The target was a YCII-related domain-containing protein from Mycoplasmatota, or possibly one domain of it, with the sequence: MKTFIYQLKLDPRLYDNHAWTDEGKKAVECHYIRLKEDFEKGIIIHVGRTEDPTYDGFGIVVFNALSIEEAKAYMLDDPAVKGGQMTAKVFPYKQAFHQ

The starting design was an 83-residue minibinder: MKEKAKEFLRKAIERARNRKPGEIVYLKSPEGFRLYYNPESQFLALVLESNDPEEDVILLKIFKKVSAEEFEKVLEEALKEVE

Folding the sequences together gives this model.
Amino acid sequence: MKTFIYQLKLDPRLYDNHAWTDEGKKAVECHYIRLKEDFEKGIIIHVGRTEDPTYDGFGIVVFNALSIEEAKAYMLDDPAVKGGQMTAKVFPYKQAFHQ
Amino acid sequence: MKEKAKEFLRKAIERARNRKPGEIVYLKSPEGFRLYYNPESQFLALVLESNDPEEDVILLKIFKKVSAEEFEKVLEEALKEVE
């Protein structure tokens, strides 16, 4: 088991409030639920986001997977990524310090 | 990746020139490049950033109050910047 991080950014169009749809809002809701459930199962170590409301803002998901290929598949299965509300990039990750 | 960004911009310019009045323009590429323009809100986002974490960001332009005339100029200027 290895540790990975995927970084999330809101799709640039969604900084225009007119671009949000009910389907998109639901996808982001499902994204939150999935992250919470997988955190409770112990797959996810940490989830957080910056409080920057601009395009410089981002979220992170720190999690365990068997390989980079599995980690990428996990990231691509995120409802907000599949639905196009967010884009994501995945990296191998080392936890240097944590409580 | 520069060549893919230029190709995307050429398609974006053609789509912008051929759009219907009031039409929202939203383009995505397999690389992750994106263009969004809403003539009602006058919001423009052009993101030449690949989904591949090893690739550099080529160009980011996110603007408010962009008129239809300015929209096409921004795209043409972006192509020159990438070339």
């Amino acid at each position: 088991m290895k540790t990975f991080i995927y970084q999330l950014k809101l799709d640039p169009r969604l900084y225009d409030n007119h671009a949000w749809t009910d389907e998109g809002k639901k996808a982001v809701e499902c994204h939150y639920i999935r992250l919470k459930e997988d955190f409770e199962k112990g797959i996810i170590i940490h989830v957080g986001r910056t409080e920057d409301p601009t395009y410089d803002g981002f979220g992170i998901v720190v999690f365990n997977a068997l390989s980079i290929e599995e980690a990428k598949a996990y990231m691509l299965d995120d409802p907000a990524v599949k639905g196009g509300q967010m884009t994501a990039k995945v990296f191998p990750y080392k936890q240097a310090f944590h409580q | 990746m520069k060549e893919k960004a230029k190709e995307f911009l050429r398609k974006a310019i053609e789509r912008a020139r051929n759009r219907k009045p009031g039409e929202i323009v939203y383009l995505k590429s397999p690389e992750g490049f994106r263009l969004y323009y809403n003539p009602e809100s006058q919001f423009l986002a052009l993101v030449l950033e690949s989904n591949d974490p090893e690739e550099d960001v080529i160009l980011l332009k996110i603007f408010k109050k962009v008129s239809a005339e300015e929209f096409e100029k921004v795209l043409e200027e972006a192509l020159k910047e990438v070339e």

The site centred on target residues Asp11 to Ala19, which lay against the binder's β-sheet. Binder Ala45 and Val47 covered target Pro12, binder Tyr26, Arg34, Tyr36 and Phe43 met the surrounding residues, and further contacts reached target Tyr55, Lys89 and Phe91. Every structure and outcome described here was predicted by computation rather than measured.

Trial 1 changed binder tyrosine 36 to phenylalanine, and the ranking was essentially unchanged. The ring still rested against target Arg13 and Asp16, so the lost hydrogen bond to Asp16 and contact with Ala19 appeared dispensable. The starting design remained the parent sequence, the best so far and the basis for further edits.

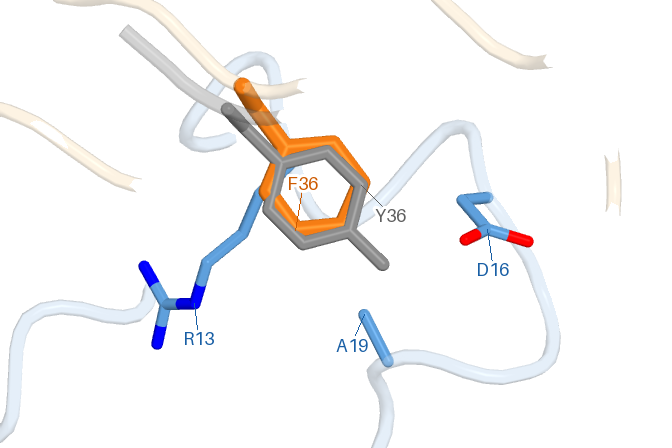
Tyrosine 36 to phenylalanine, with the old side chain gray, the new one orange, and target Arg13, Asp16 and Ala19 blue. Throughout, dashed lines are the polar contacts of just the one model drawn; the description keeps to bonds found in a majority of the models.

Trial 2 changed arginine 34 to glutamine, and predicted affinity increased. Glutamine gave up the salt bridge to target Asp11 but still touched Pro12. The binder shifted, bringing its Ser41 against target His18 and its Phe43 against target Tyr55, while its Glu49 switched from target Lys89 to Lys9. These gains may have outweighed the losses, and the variant became the parent sequence.

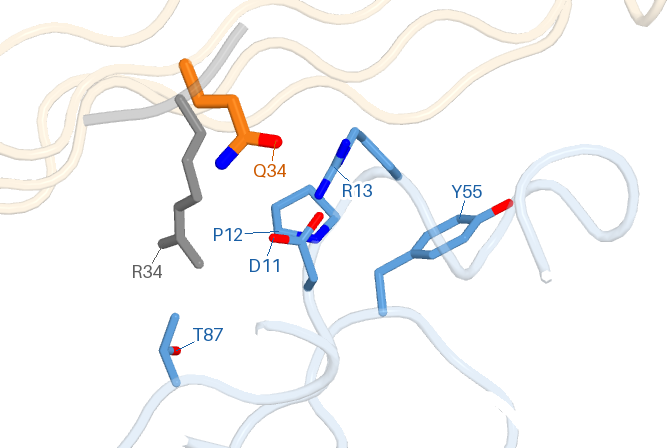
Arginine 34 to glutamine, beside target Asp11, Pro12 and Arg13.

Trial 3 combined glutamate 40 to lysine, phenylalanine 43 to tyrosine, glutamate 49 to leucine and aspartate 56 to asparagine in the binder, and ranked lower. Neutralising positions 49 and 56 removed salt bridges to target Lys9 and Lys89, and the new Tyr43 did not reach target Tyr55. Lost charge pairing was a plausible cause, though no edit was isolated.

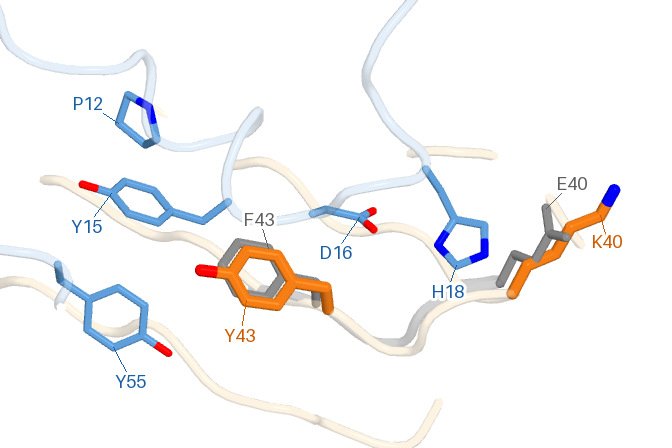
Phenylalanine 43 to tyrosine and glutamate 40 to lysine, near target Tyr15, Asp16, His18 and Tyr55.

In trial 4, tyrosine 26 to lysine, glutamine 34 to arginine, phenylalanine 43 to leucine and lysine 61 to asparagine together ranked far worse. The replaced residues had touched target Pro12, Arg13, Tyr15, Asp16 and Tyr55 and paired with target Asp56. The variant could not be placed reliably, leaving the decisive loss unknown.

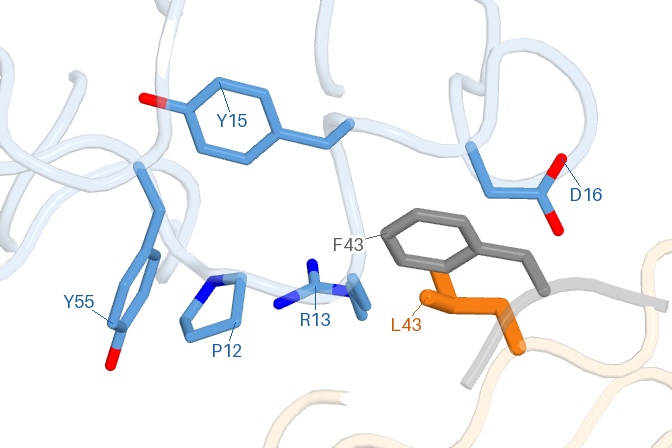
Phenylalanine 43 to leucine, with target Tyr15, Asp16 and Tyr55.

Trial 5 introduced isoleucine 24 to valine, glutamine 34 to arginine, glutamine 42 to glutamate and phenylalanine 63 to methionine, and the modelled interface improved. Binder Arg34 regained its salt bridge to target Asp11, whereas Met63 lacked the former ring's contacts with target Pro12, Tyr15 and Tyr55. Positions 24 and 42 had no consistent partner before or after. Since glutamine had outranked arginine in trial 2, the salt bridge could not simply be credited. All four edits were carried forward.

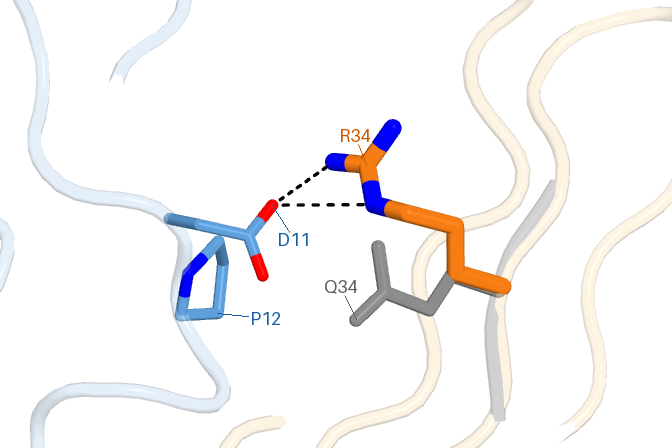
Glutamine 34 to arginine near target Asp11 and Pro12, with the old binder laid onto the new pose.

Trial 6 paired glutamate 3 to arginine with alanine 45 to proline, and computed binding went down sharply. Position 3 lay outside the interface, and position 45 still touched target Pro12. Proline lacks a backbone amide hydrogen and may have disturbed the strand, although this pair could not establish that.

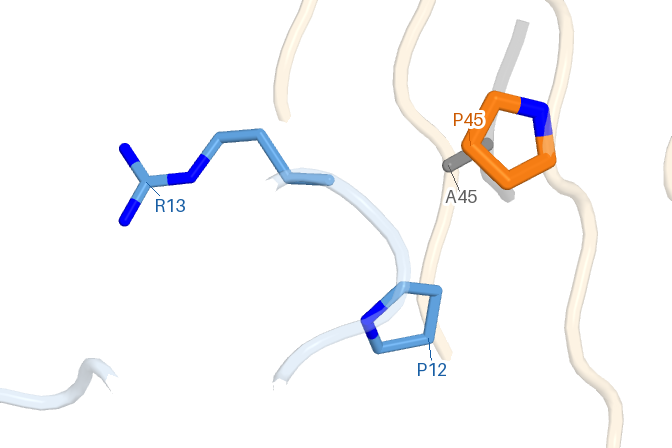
Alanine 45 to proline, opposite target Pro12 and Arg13.

Trial 7, tyrosine 36 to asparagine with leucine 60 to tyrosine, ranked far lower. Binder Tyr36 had spanned target Arg13, Asp16 and Ala19, but asparagine reached only Arg13, and the binder moved. Position 60 lost only glancing contacts, making removal of the ring at 36 the likelier cause.

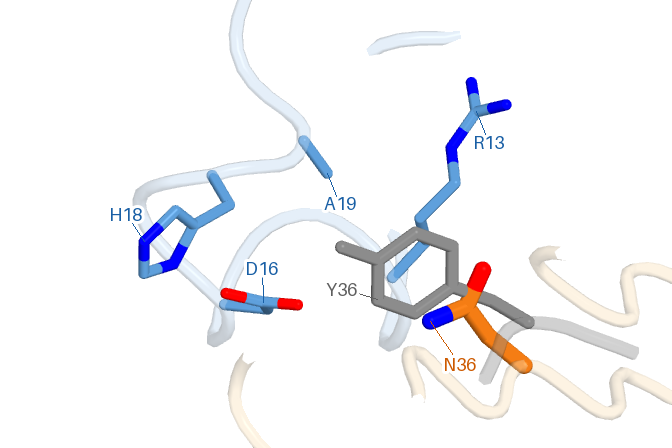
Tyrosine 36 to asparagine, with target Arg13, Asp16, His18 and Ala19.

Trial 8 changed phenylalanine 43 to leucine alone, and predicted affinity held about level. Despite a shift in pose, leucine kept the contacts with target Tyr15 and Asp16, suggesting that an aliphatic side chain sufficed and that this edit alone had not caused the drop in trial 4. The parent sequence kept Phe43.

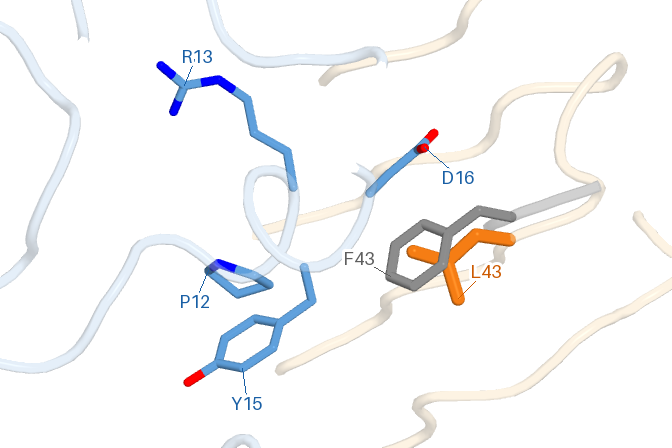
Phenylalanine 43 to leucine, beside target Pro12, Tyr15 and Asp16.

With tyrosine 26 to phenylalanine, glutamate 40 to isoleucine, serine 41 to glutamine and proline 53 to aspartate, trial 9 ranked much worse. No dependable complex emerged. The hydroxyl-bearing binder residues Tyr26 and Ser41 had hydrogen-bonded to target Arg13 and Asp16, respectively, and replacing them may have contributed.

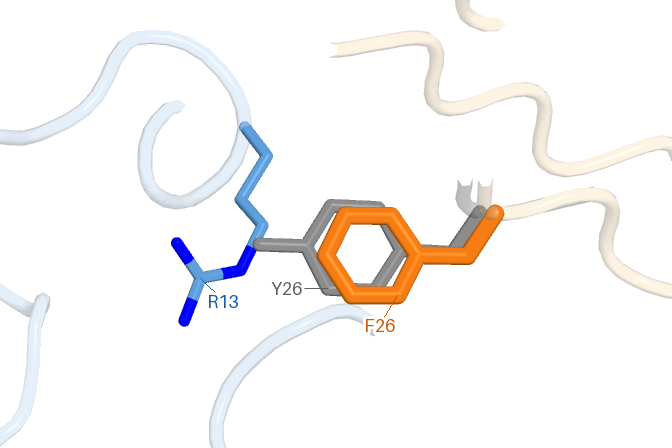
Tyrosine 26 to phenylalanine near target Arg13, with the variant laid onto the earlier pose.

Trial 10 joined tyrosine 26 to glutamate with alanine 45 to phenylalanine, and predicted affinity decreased greatly. The binder's placement became uncertain. Glutamate removed the ring that had lain against target Arg13, while phenylalanine probably crowded target Pro12, where a methyl group had fitted.

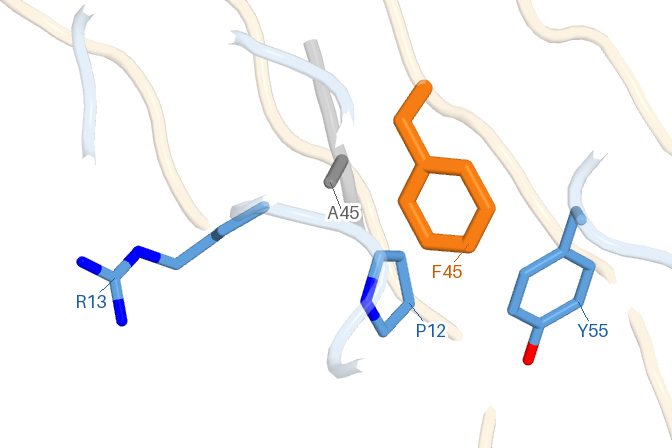
Alanine 45 to phenylalanine, with target Pro12, Arg13 and Tyr55.

In trial 11, tyrosine 26 to glutamine accompanied asparagine 38 to histidine, and the modelled interface deteriorated. Binder His38 made fuller contact with target His18, but Gln26 only grazed target Arg13. The gain apparently did not replace the tyrosine's packing and hydrogen bond.

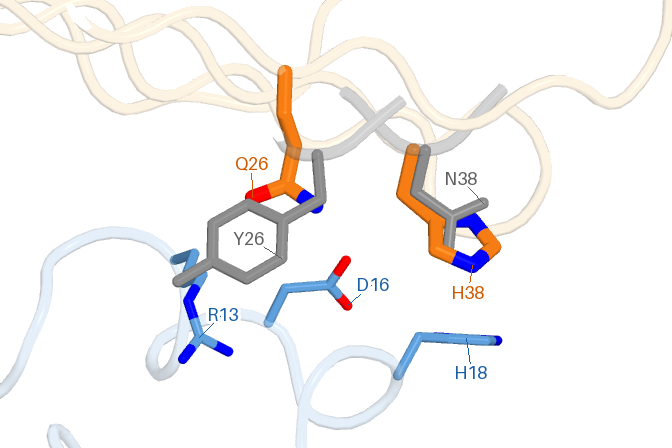
Asparagine 38 to histidine and tyrosine 26 to glutamine, near target Arg13, Asp16 and His18.

Trial 12 combined tyrosine 26 to glutamine with alanine 45 to tryptophan and ranked far lower, yielding no reliable binding mode. Because Gln26 had accompanied a smaller decline in trial 11, the bulky indole facing target Pro12 probably added to the damage.

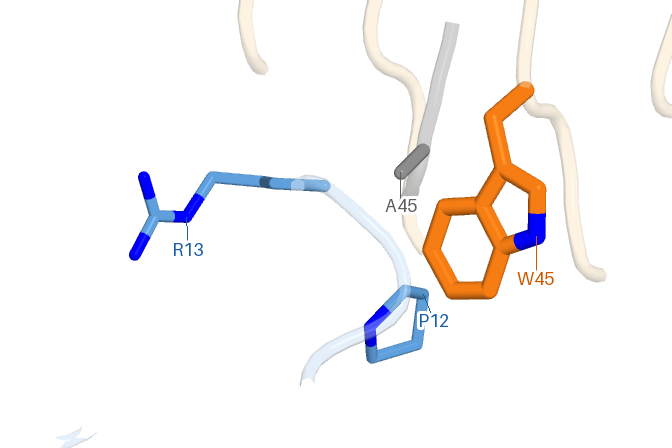
Alanine 45 to tryptophan, opposite target Pro12 and Arg13.

Trial 13 changed tyrosine 36 to methionine, and computed binding went down steeply. The binder no longer had a well-defined position. Together with trials 1 and 7, this suggested that the surface formed by target Arg13 and Asp16 needed a flat aromatic ring, which a flexible hydrophobic chain could not replace.

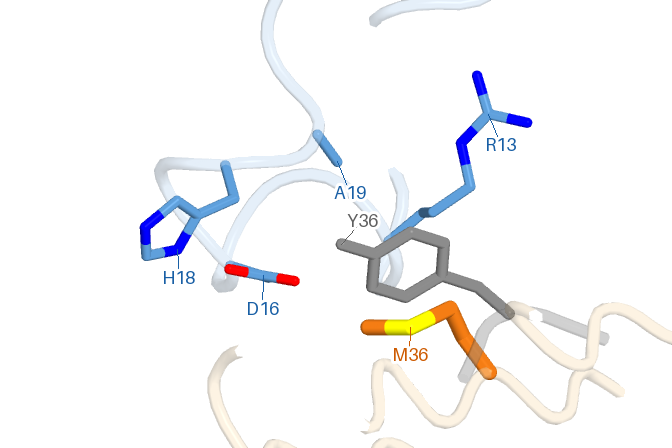
Tyrosine 36 to methionine, beside target Arg13, Asp16, His18 and Ala19.

Trial 14, leucine 9 to isoleucine with lysine 28 to threonine, ranked higher. Neither position consistently touched the target before or after, so the effect was presumably indirect. In the shifted pose, binder Tyr26, Arg34 and Val47 gained contacts with target Asp11, Pro12 and Tyr55, respectively, while binder Ile62 left the latter two. Both edits entered the parent sequence.

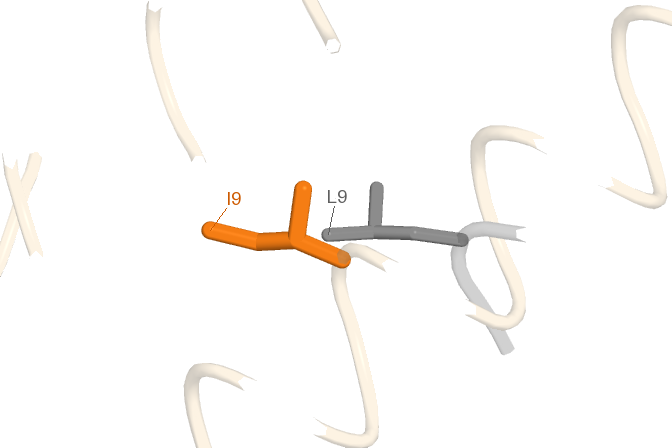
Leucine 9 to isoleucine, with no target residue near enough to be drawn.

Trial 15 changed valine 47 to isoleucine, and predicted affinity decreased. Both side chains touched target Pro12 and Tyr55, so the contacts did not explain the result, although the extra carbon may have fitted poorly.

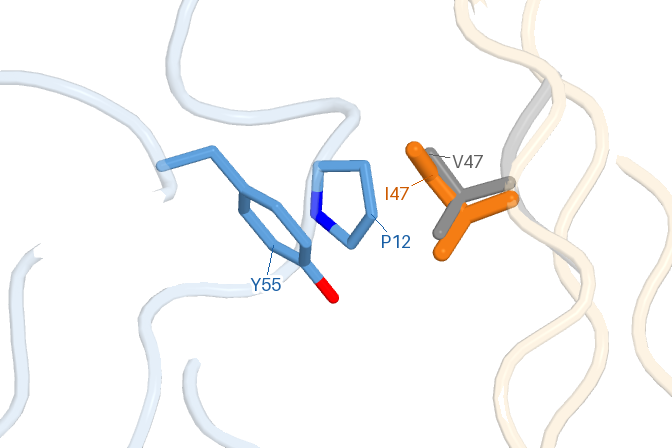
Valine 47 to isoleucine, with target Pro12 and Tyr55.

In trial 16, glutamate 49 to methionine ranked worse. The carboxylate had formed a salt bridge with target Lys9 and a hydrogen bond with target Tyr55. Methionine merely lay against Lys9, apparently a poor substitute for those polar interactions.

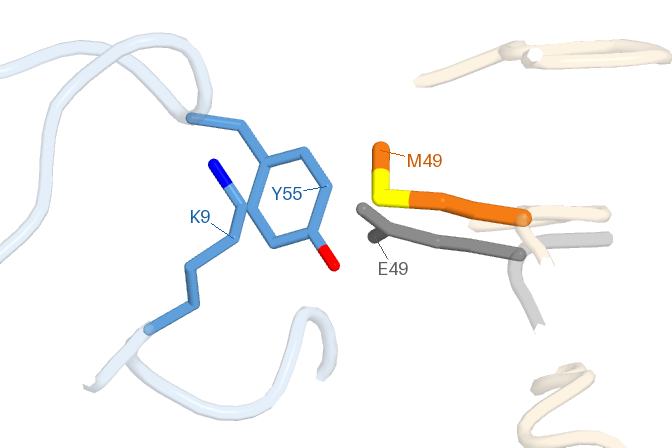
Glutamate 49 to methionine, near target Lys9 and Tyr55.

Trial 17 introduced arginine 34 to leucine, glutamate 40 to aspartate, asparagine 51 to histidine and proline 53 to glycine, and the modelled interface deteriorated severely. Leucine could not pair with target Asp11, and glycine may have loosened the loop that met target Phe91. Without a trustworthy structure, neither explanation could be checked.

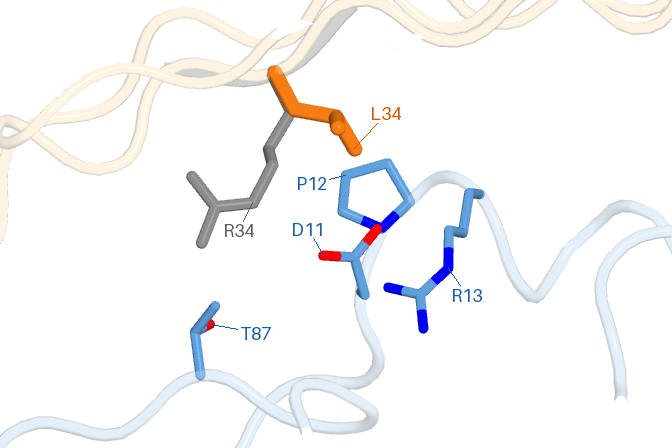
Arginine 34 to leucine near target Asp11, Pro12 and Arg13, with the variant laid onto the earlier pose.

Trial 18 changed alanine 45 to proline alone and ranked far worse. Contact with target Pro12 persisted, but binder Ser41 left target His18, and binder Glu55 lost its backbone hydrogen bond to target Lys89. Proline was thus sufficient for a large decline, plausibly by distorting the strand.

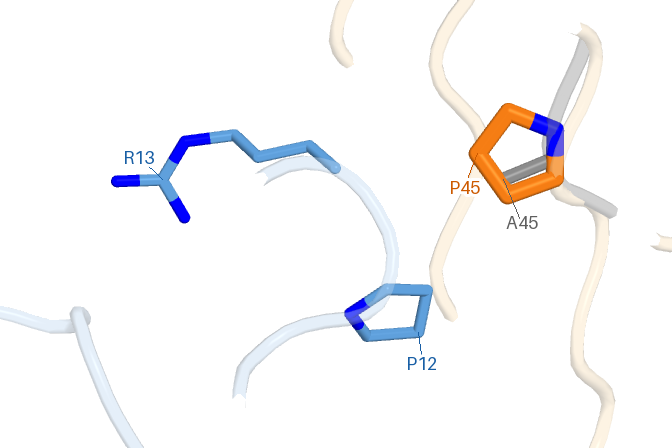
Alanine 45 to proline, beside target Pro12 and Arg13.

The best design was that of trial 14, which ranked far higher than the start and had a confidently predicted interface: MKEKAKEFIRKAIERARNRKPGEVVYLTSPEGFRLYYNPESEFLALVLESNDPEEDVILLKIMKKVSAEEFEKVLEEALKEVE

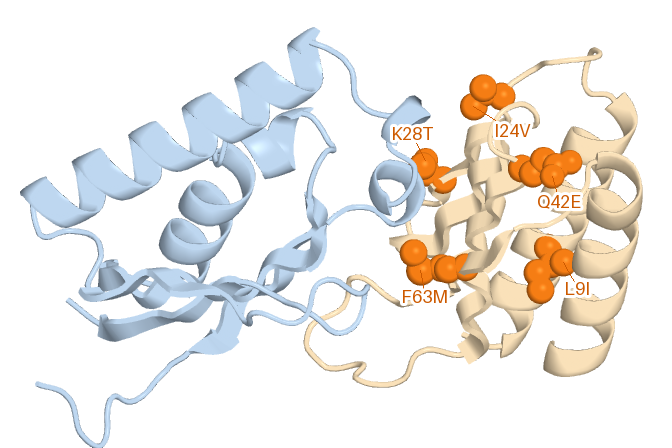
The final complex, with the target pale blue, the binder pale orange, and side chains that differ from the start as orange spheres.

This design carried Ile9, Val24, Thr28, Glu42 and Met63 as its new residues. Only Met63 touched the target in the final model, at Pro12, Tyr15 and Tyr55, so much of the predicted gain probably came indirectly.

Overall, the predictions favored an intact sheet fitted closely around target Pro12, with alanine at binder position 45 and valine at 47. They favored an aromatic ring at 36 against target Arg13 and Asp16, phenylalanine or leucine at 43 against target Tyr15, and glutamate at 49 for target Lys9 and Tyr55. Tyrosine at 26, hydrogen-bonded to target Asp11 and Arg13, also appeared important, although it was never edited alone. Position 34 accepted arginine or glutamine. The changes to avoid were proline and probably bulky residues at 45, loss of the ring at 36, isoleucine at 47, and a hydrophobic residue in place of the acid at 49.